# Minibinder design against a bacterial DNA-binding protein

The target is a bacterial DNA-binding protein, or possibly one domain of it.

Target sequence: MEIDRPLPNPMTPEAKPYWDGLREQKLMLPKCGACGHVFWYPRVACPRCHARSIGWIQSKGRGTLHAFEIGYQSFNKAFKVPTPYVLAMVELAEGPRMLSNLINVEADPRKLTCDMPVEVVFSKLTDEVTLPLFQPAGR

Starting binder: DLEDRRDLAELLSVLLEMVAYADGVPDPDDPDSPPRIFIMQTKSRRVRVRVRPFRVDGEVRAVLRIEDISGQ

A model of the two together, with the target as the first chain:
Amino acid sequence: MEIDRPLPNPMTPEAKPYWDGLREQKLMLPKCGACGHVFWYPRVACPRCHARSIGWIQSKGRGTLHAFEIGYQSFNKAFKVPTPYVLAMVELAEGPRMLSNLINVEADPRKLTCDMPVEVVFSKLTDEVTLPLFQPAGR
Amino acid sequence: DLEDRRDLAELLSVLLEMVAYADGVPDPDDPDSPPRIFIMQTKSRRVRVRVRPFRVDGEVRAVLRIEDISGQ
């Protein structure tokens, strides 16, 4: 089975726990062992204090819609992404902001509200790749 | 005005992250390729953004046109 789609983030060695977690329907976040900073996406060193002692926590998969984009075009000829689509910046309850897509919504800026609650939905793309997407959370 | 500058800085920060993340861009080597046009919203602003990449000396650059459409 072959994937002909660019992944939203590179599969680096330091990101292995993140991608392994997604396959198990867990959103894993790196946490600095020195200063406690929780961040997204995994790096070899903490982006705040530069320590190389990086641990992991599991996100509850809940957050708020910090910002969003309505896309009306698809430039990836290998994969036709349905348009319009919603690109989301999600502020996770654990602190970091992450980029994803918002699904199960109408892609209309008048029907979306910044700060609305959202929750993760794990979307299997291949046997090896599962993506963390988001949808409106229950009240 | 200090709040306005912070709002603009937040808008630009969000915009740059989302443009870098986006699934594909217009071909920087094709002047007839249409620009990427999208609506972006933060807490304080709704904007229409037009992105047109181009190549200068092997380096890809982009013109971004931003129209505030919060009243629309």

Every structure and outcome here is a computational prediction rather than a measurement.

## 1. Met40Tyr

Met40Tyr underperforms in silico against the starting design, which remains the incumbent, or best design so far. In the binder's first strand, Met40 only grazes the target's Phe68 and Glu69. Tyrosine reaches target Ala67, but binder Val14 loses that same residue and binder Arg46 leaves target Pro109. The ring may displace more than it adds.

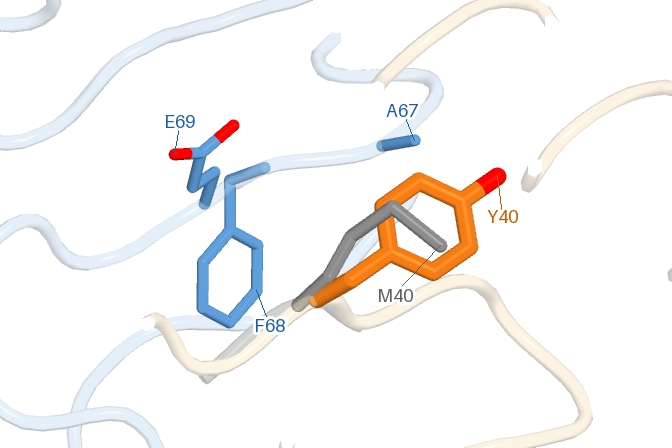
Met40Tyr near Ala67, Phe68 and Glu69, with the old side chain gray, the new one orange and target residues blue. Each close-up shows one of several predicted models, with close polar atoms joined by dashes; a bond that most other predictions lack is treated as absent in the text.

## 2. Phe38Tyr

Phe38Tyr is computed to be strongly unfavorable. Phe38, in the same strand, rests against target Glu69, whereas the mutant cannot be placed reliably on the target. The added hydroxyl may lack room or a partner.

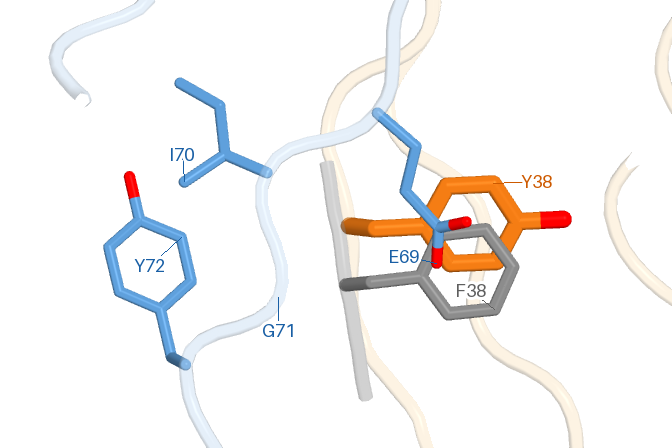
Phe38Tyr beside target Glu69, Ile70, Gly71 and Tyr72.

## 3. Glu10Thr

Glu10Thr comes out behind in the prediction. From the binder's first helix, Glu10 hydrogen-bonds to target His66 and forms a salt bridge with target Arg97. Short, neutral threonine holds no lasting contact, suggesting that this basic patch calls for reach and negative charge.

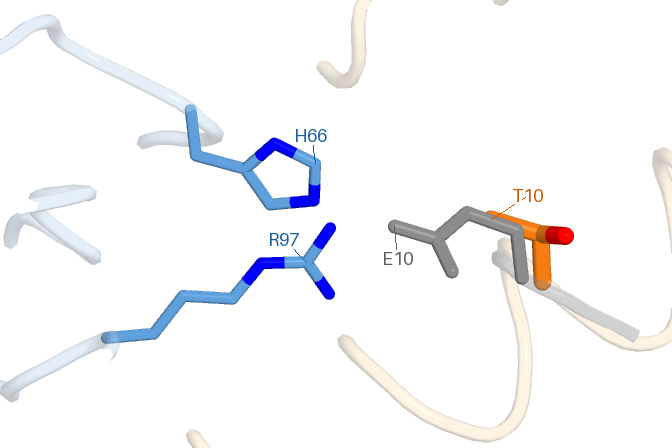
Glu10Thr with target His66 and Arg97.

## 4. Asp23Ile

The Asp23Ile mutant underperforms in silico. Asp23, in a binder loop, skims the target's Pro6, Phe75, Asn76 and Val81. Isoleucine settles against target Asn76 and Phe79, while binder Ile39 loses its packing with target Ile70. The extra nonpolar contact apparently brings no net gain.

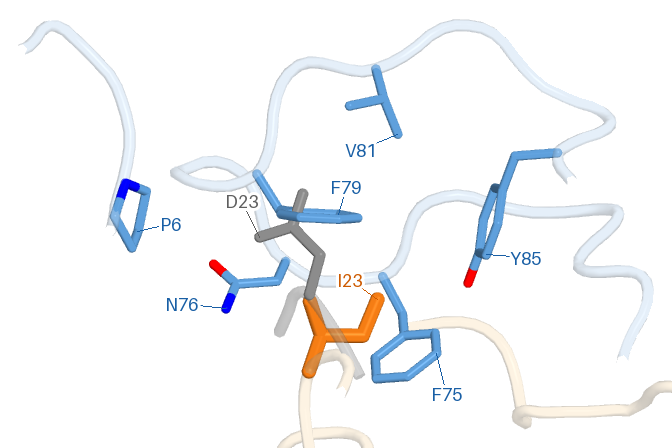
Asp23Ile among target Pro6, Phe75, Asn76, Phe79, Val81 and Tyr85.

## 5. Arg36Asn + Ile37Leu + Phe38Leu

Together, Arg36Asn + Ile37Leu + Phe38Leu are computed to be unfavorable. Asn36 keeps arginine's contact with target Phe75 but not its salt bridge to target Glu69, which Leu38 still touches. The backbone hydrogen bonds from binder residues 35 and 37 to target Gln73 disappear. Binder Asp23 gains a hydrogen bond to target Tyr85 but nears the like-charged Glu69. No single swap can be blamed.

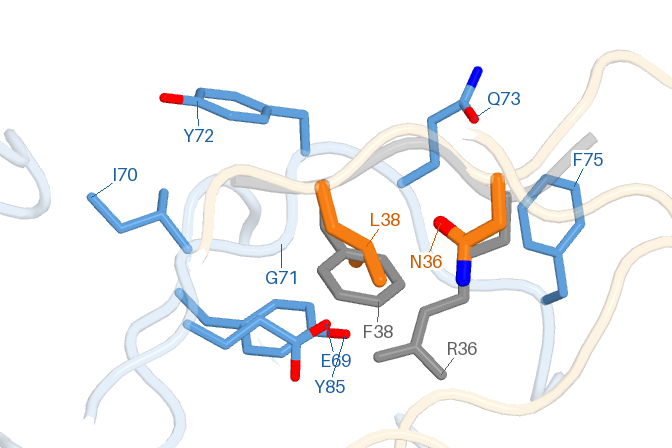
Arg36Asn and Phe38Leu along target Glu69 to Gln73, Phe75 and Tyr85.

## 6. Arg36Tyr + Phe38Val + Gln41Asn

Arg36Tyr + Phe38Val + Gln41Asn comes out far behind in the prediction. In the incumbent, these strand residues engage the target's Phe75, Glu69 and Phe68, with Gln41 pairing backbone to backbone with Phe68. The mutant has no dependable placement, so the cause stays open.

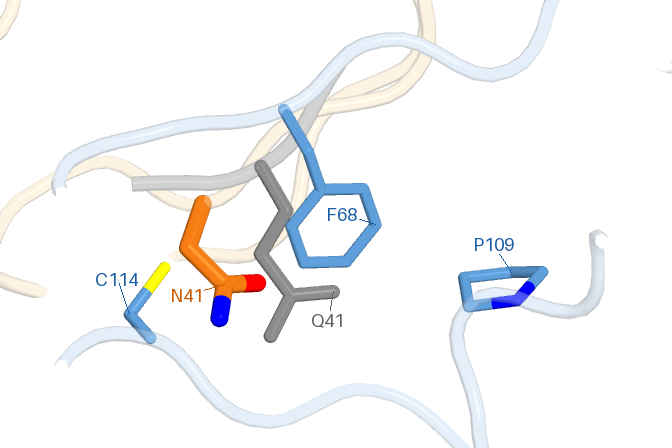
Gln41Asn, overlaid on the incumbent's pose, near target Phe68, Pro109 and Cys114.

## 7. Val14Thr

In silico, Val14Thr underperforms. Helical Val14 lies against target Ala67 and Met89, and threonine retains only Met89. Binder Met18 picks up both, but binder Ile39 and Arg46 lose contacts with target Ile70 and Pro109, respectively. Threonine is about valine's size, so its hydroxyl probably suits this nonpolar spot poorly.

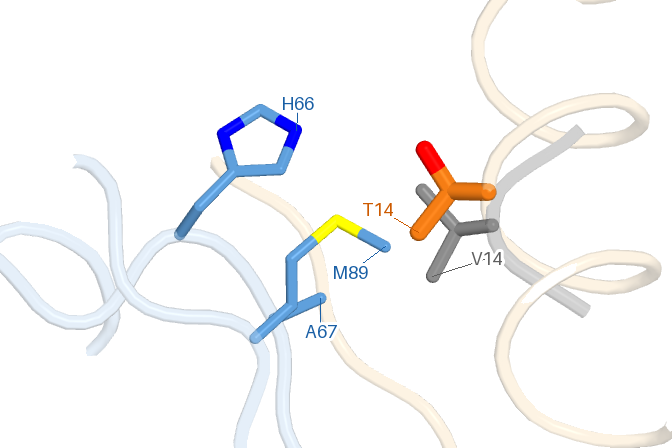
Val14Thr near target His66, Ala67 and Met89.

## 8. Glu10Arg

The charge reversal Glu10Arg is computed to be unfavorable. Glutamate's bonds to target His66 and Arg97 vanish with nothing in their place, and binder Ile39 slips off target Ile70. Length alone seems insufficient, and Arg97 would be expected to repel another arginine.

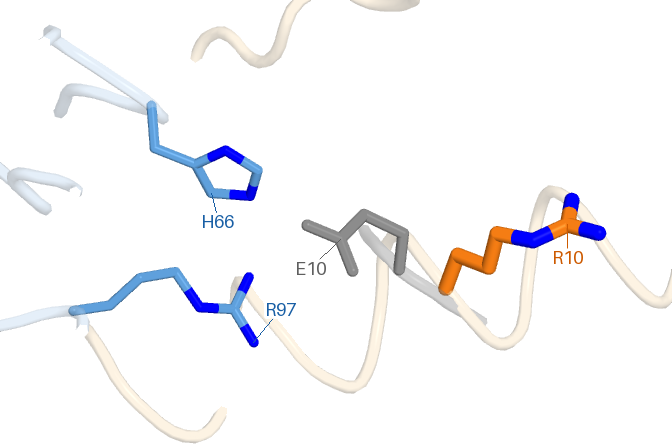
Glu10Arg with target His66 and Arg97.

## 9. Asp23Thr + Pro26Met + Arg46Asp

Asp23Thr + Pro26Met + Arg46Asp underperforms badly in silico. In the incumbent, loop residues Asp23 and Pro26 sit by target Phe75, while Arg46, in the second strand, leans on target Pro109 and hydrogen-bonds to its backbone. No trustworthy complex emerges for the mutant. Losing proline's rigidity or arginine's reach could each contribute.

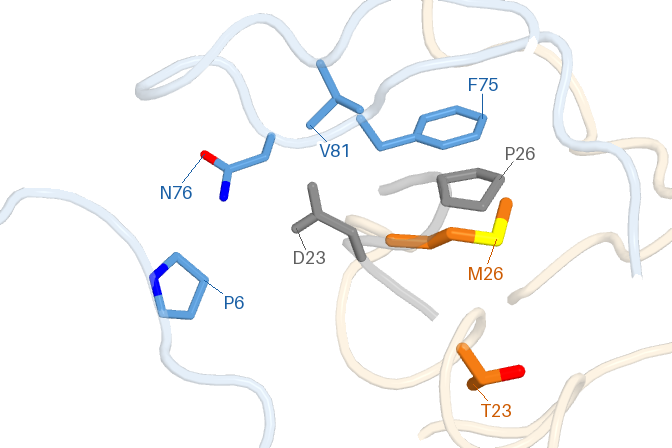
Asp23Thr and Pro26Met, overlaid on the incumbent's pose, near target Pro6, Phe75, Asn76 and Val81.

## 10. Phe38Leu

On its own, Phe38Leu comes out behind in the prediction. Leucine still meets target Glu69, but binder Val14, Ile39 and Arg46 lose their packing with target Ala67, Ile70 and Pro109, respectively. Phenylalanine's flat, nonpolar ring may help seat the wider interface.

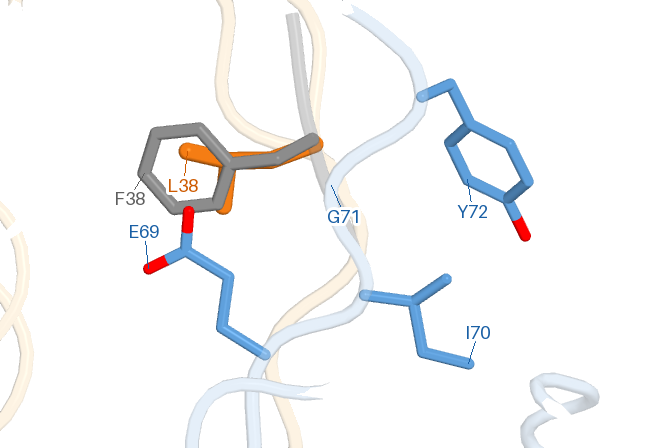
Phe38Leu beside target Glu69, Ile70, Gly71 and Tyr72.

## 11. Lys43Ser

Lys43Ser is computed to be unfavorable. From a binder loop, Lys43 lies along target Asp115 and forms a salt bridge with it. Serine merely brushes the area, and binder Val14, Ile39 and Arg46 again lose packing. A long, positive side chain plausibly tethers this end of the interface.

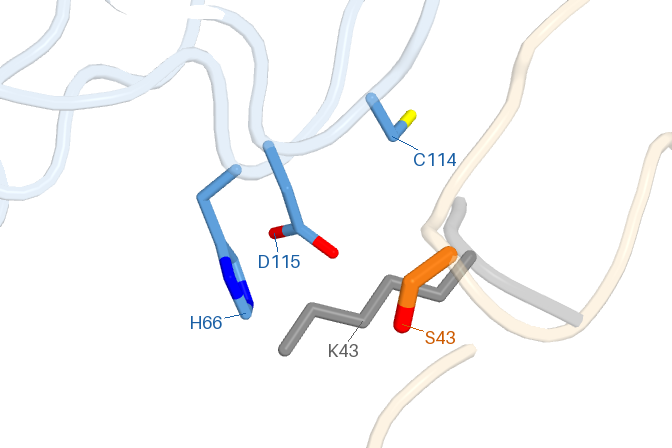
Lys43Ser near target His66, Cys114 and Asp115.

## 12. Val14Tyr + Lys43Asn + Arg46Leu

The prediction puts Val14Tyr + Lys43Asn + Arg46Leu far behind, with no credible docking. A bulky ring replaces the valine facing target Ala67 and Met89, and the side chains bonded to target Asp115 and Pro109 are removed. Their separate costs are unknown.

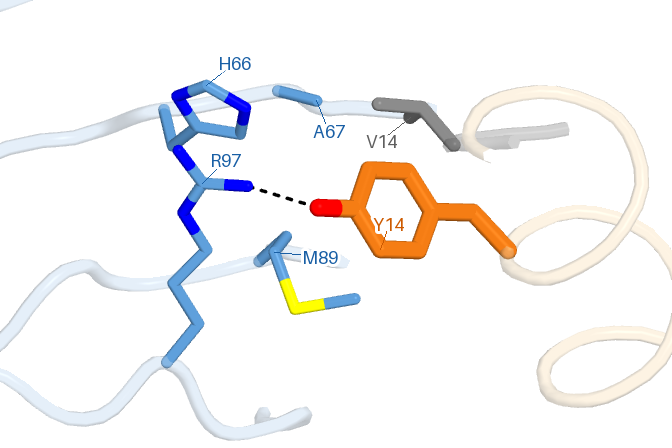
Val14Tyr, overlaid on the incumbent's pose, near target His66, Ala67, Met89 and Arg97.

## 13. Glu10His

Glu10His underperforms in silico. Histidine keeps the hydrogen bond to target His66 and nestles against it, but the salt bridge to target Arg97 goes, as does binder Val14's contact with target Ala67. All three replacements here lack negative charge, which is likely what matters.

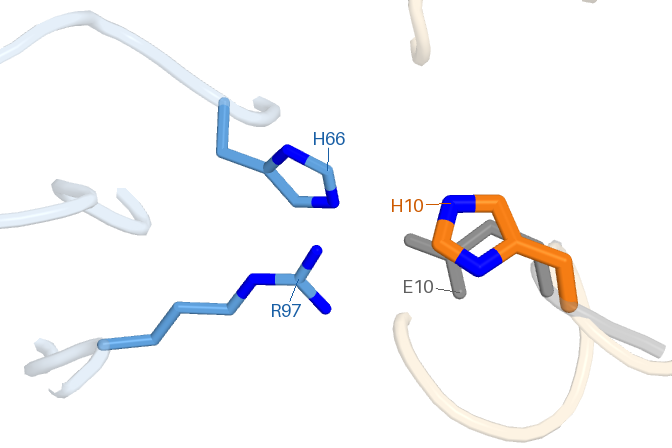
Glu10His with target His66 and Arg97.

## 14. Val25Ser

Val25Ser outperforms the starting design in silico and becomes the incumbent. Both residues at this binder loop position only graze target Phe75, and binder Ile39 loses its packing with target Ile70. The contacts do not explain the gain.

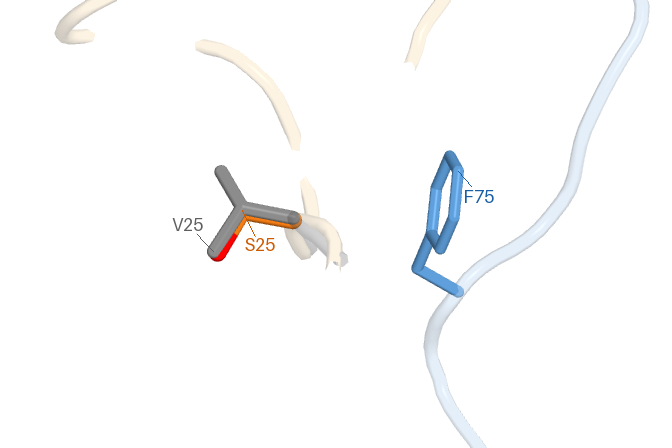
Val25Ser beside target Phe75.

## 15. Arg36Lys + Ile39Arg + Gln72Leu

Against the new incumbent, Arg36Lys + Ile39Arg + Gln72Leu is computed to be highly unfavorable. Lys36 still meets target Phe75, and the binder's last residue makes no lasting contact in either form. Arg39 preserves the backbone pairing with target Ile70 but gives up isoleucine's packing with target Tyr72 and Pro109. Binder Tyr21 and Arg46 also lose hydrogen bonds to the target backbone. A charge on that nonpolar patch is a likely culprit, though it is not tested alone.

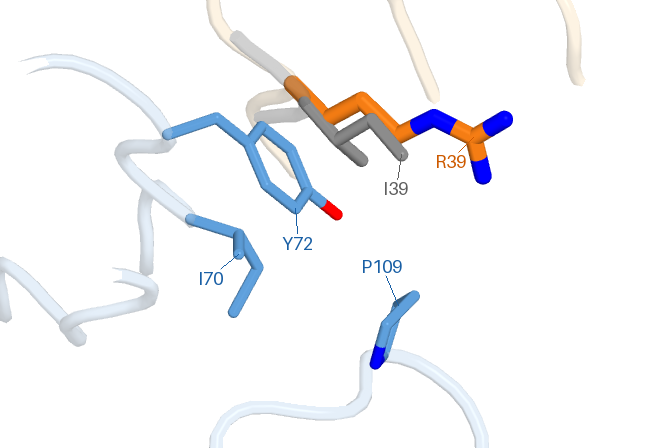
Ile39Arg near target Ile70, Tyr72 and Pro109.

## 16. Arg36Tyr

Arg36Tyr comes out ahead in the prediction and joins Ser25 in the incumbent. Where arginine rests on target Phe75, tyrosine lies against both Gln73 and Phe75 and hydrogen-bonds to the latter's backbone. A ring tipped with a hydroxyl appears to suit this loop, so mutant 6 probably suffers from its other swaps or their combination.

The binder also shifts. Its Glu3 now forms a salt bridge with target Arg97, and its Asp7 takes over from Glu10 at target His66, while its Val14 and Glu17 leave target Met89.

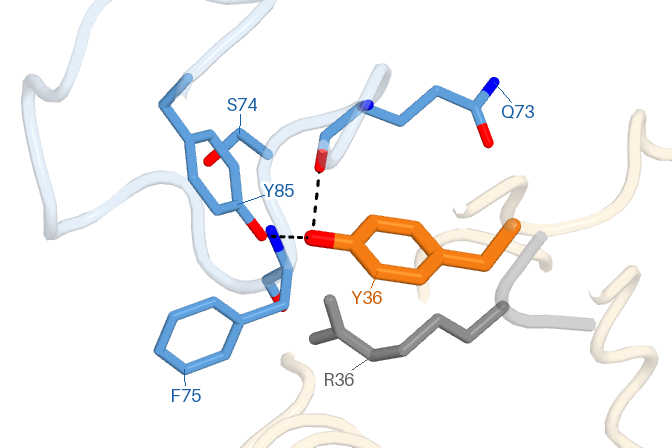
Arg36Tyr near target Gln73, Ser74, Phe75 and Tyr85.

## 17. Glu3Asp + Leu11Gly + Ile39Leu

Glu3Asp + Leu11Gly + Ile39Leu underperforms by a wide margin in silico. In the helix, the shorter Asp3 misses target Arg97, and Gly11 forfeits leucine's packing with target Phe68 and Met89. Leu39 keeps isoleucine's contacts and adds packing with target Ile70, though binder Phe38 leaves target Glu69. The contacts point toward the helix swaps without separating them.

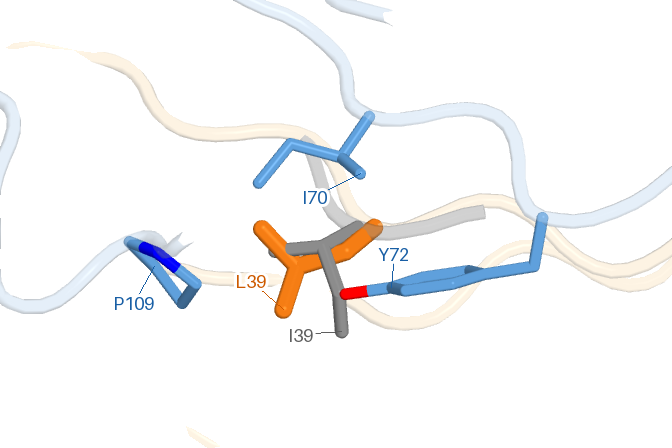
Ile39Leu near target Ile70, Tyr72 and Pro109.

## 18. Leu15Ala + Ile37Thr + Phe38Val

Leu15Ala + Ile37Thr + Phe38Val comes out about level in the prediction, so the incumbent stays. Helical Ala15 largely gives up leucine's contact with target Glu69. Thr37 keeps the backbone pairing with target Tyr72, loses the packing there, and adds a backbone hydrogen bond to target Gln73. Val38 holds target Glu69 but not Gly71. Gains and losses may cancel.

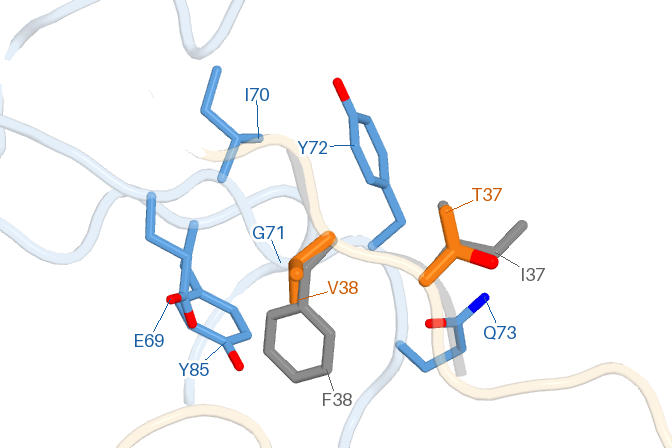
Ile37Thr and Phe38Val along target Glu69 to Gln73 and Tyr85.

## 19. Leu15Ala + Met18Gly + Ile37Thr

Leu15Ala + Met18Gly + Ile37Thr is computed to be favorable, and all three swaps are kept. Ala15 again withdraws from target Glu69, and Gly18 sheds methionine's packing with target Phe75 and Tyr85. Thr37 retains both packing and backbone pairing with target Tyr72 while bonding to Gln73, and binder Lys43 gains contact with target His66.

A trimmer helix may let the strand settle better, despite lost contacts at binder Asp7, Val14 and Tyr21. Compared with mutant 18, this one both keeps Phe38 and removes Met18, so neither difference can take the credit alone.

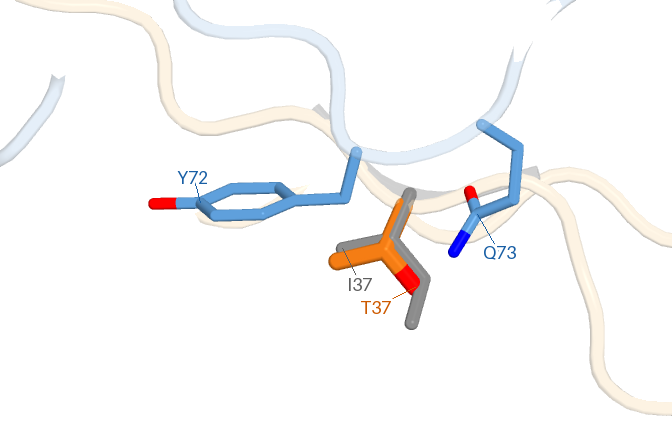
Ile37Thr beside target Tyr72 and Gln73.

## The resulting design

The best design overall carries Leu15Ala + Met18Gly + Val25Ser + Arg36Tyr + Ile37Thr. It far outperforms the starting binder in silico, and its interface is predicted with confidence.

Final binder: DLEDRRDLAELLSVALEGVAYADGSPDPDDPDSPPYTFIMQTKSRRVRVRVRPFRVDGEVRAVLRIEDISGQ

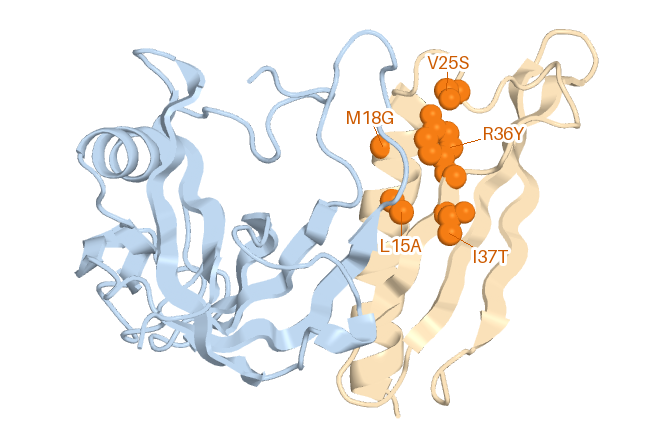
The whole final complex, with the target pale blue, the binder pale orange and side chains that differ from the start as orange spheres.

## What the predictions favor

The predictions favor a binder strand laid along the target's Phe68 to Tyr72, paired through the backbones of binder residues 37, 39 and 41. Along it, they favor tyrosine at 36 against target Gln73 and Phe75, phenylalanine at 38 over target Glu69 and Gly71, and a nonpolar side chain at 39 for target Tyr72 and Pro109. Beyond the strand, long basic residues fit, with binder Lys43 meeting target Asp115 and binder Arg46 reaching the Pro109 backbone.

The helix should offer acidic side chains to target His66 and Arg97, through Glu10 in the starting pose or Glu3 and Asp7 in the final one. Nonpolar binder Leu11 and Val14 cover the target's Phe68, Leu87 and Met89. Small residues at binder positions 15 and 18 are favored in combination with Thr37, and serine is preferred to valine at 25. In the binder's loop, Ala22 and Asp23 meet target Phe75 to Lys77.

The predictions argue against removing the charges that face target Arg97 and Asp115. In the starting pose, they also disfavor tyrosine at binder position 38 or 40, leucine at 38, threonine at 14 and isoleucine at 23. Arginine at 39 and glycine at 11 are suspect, though seen only alongside other swaps.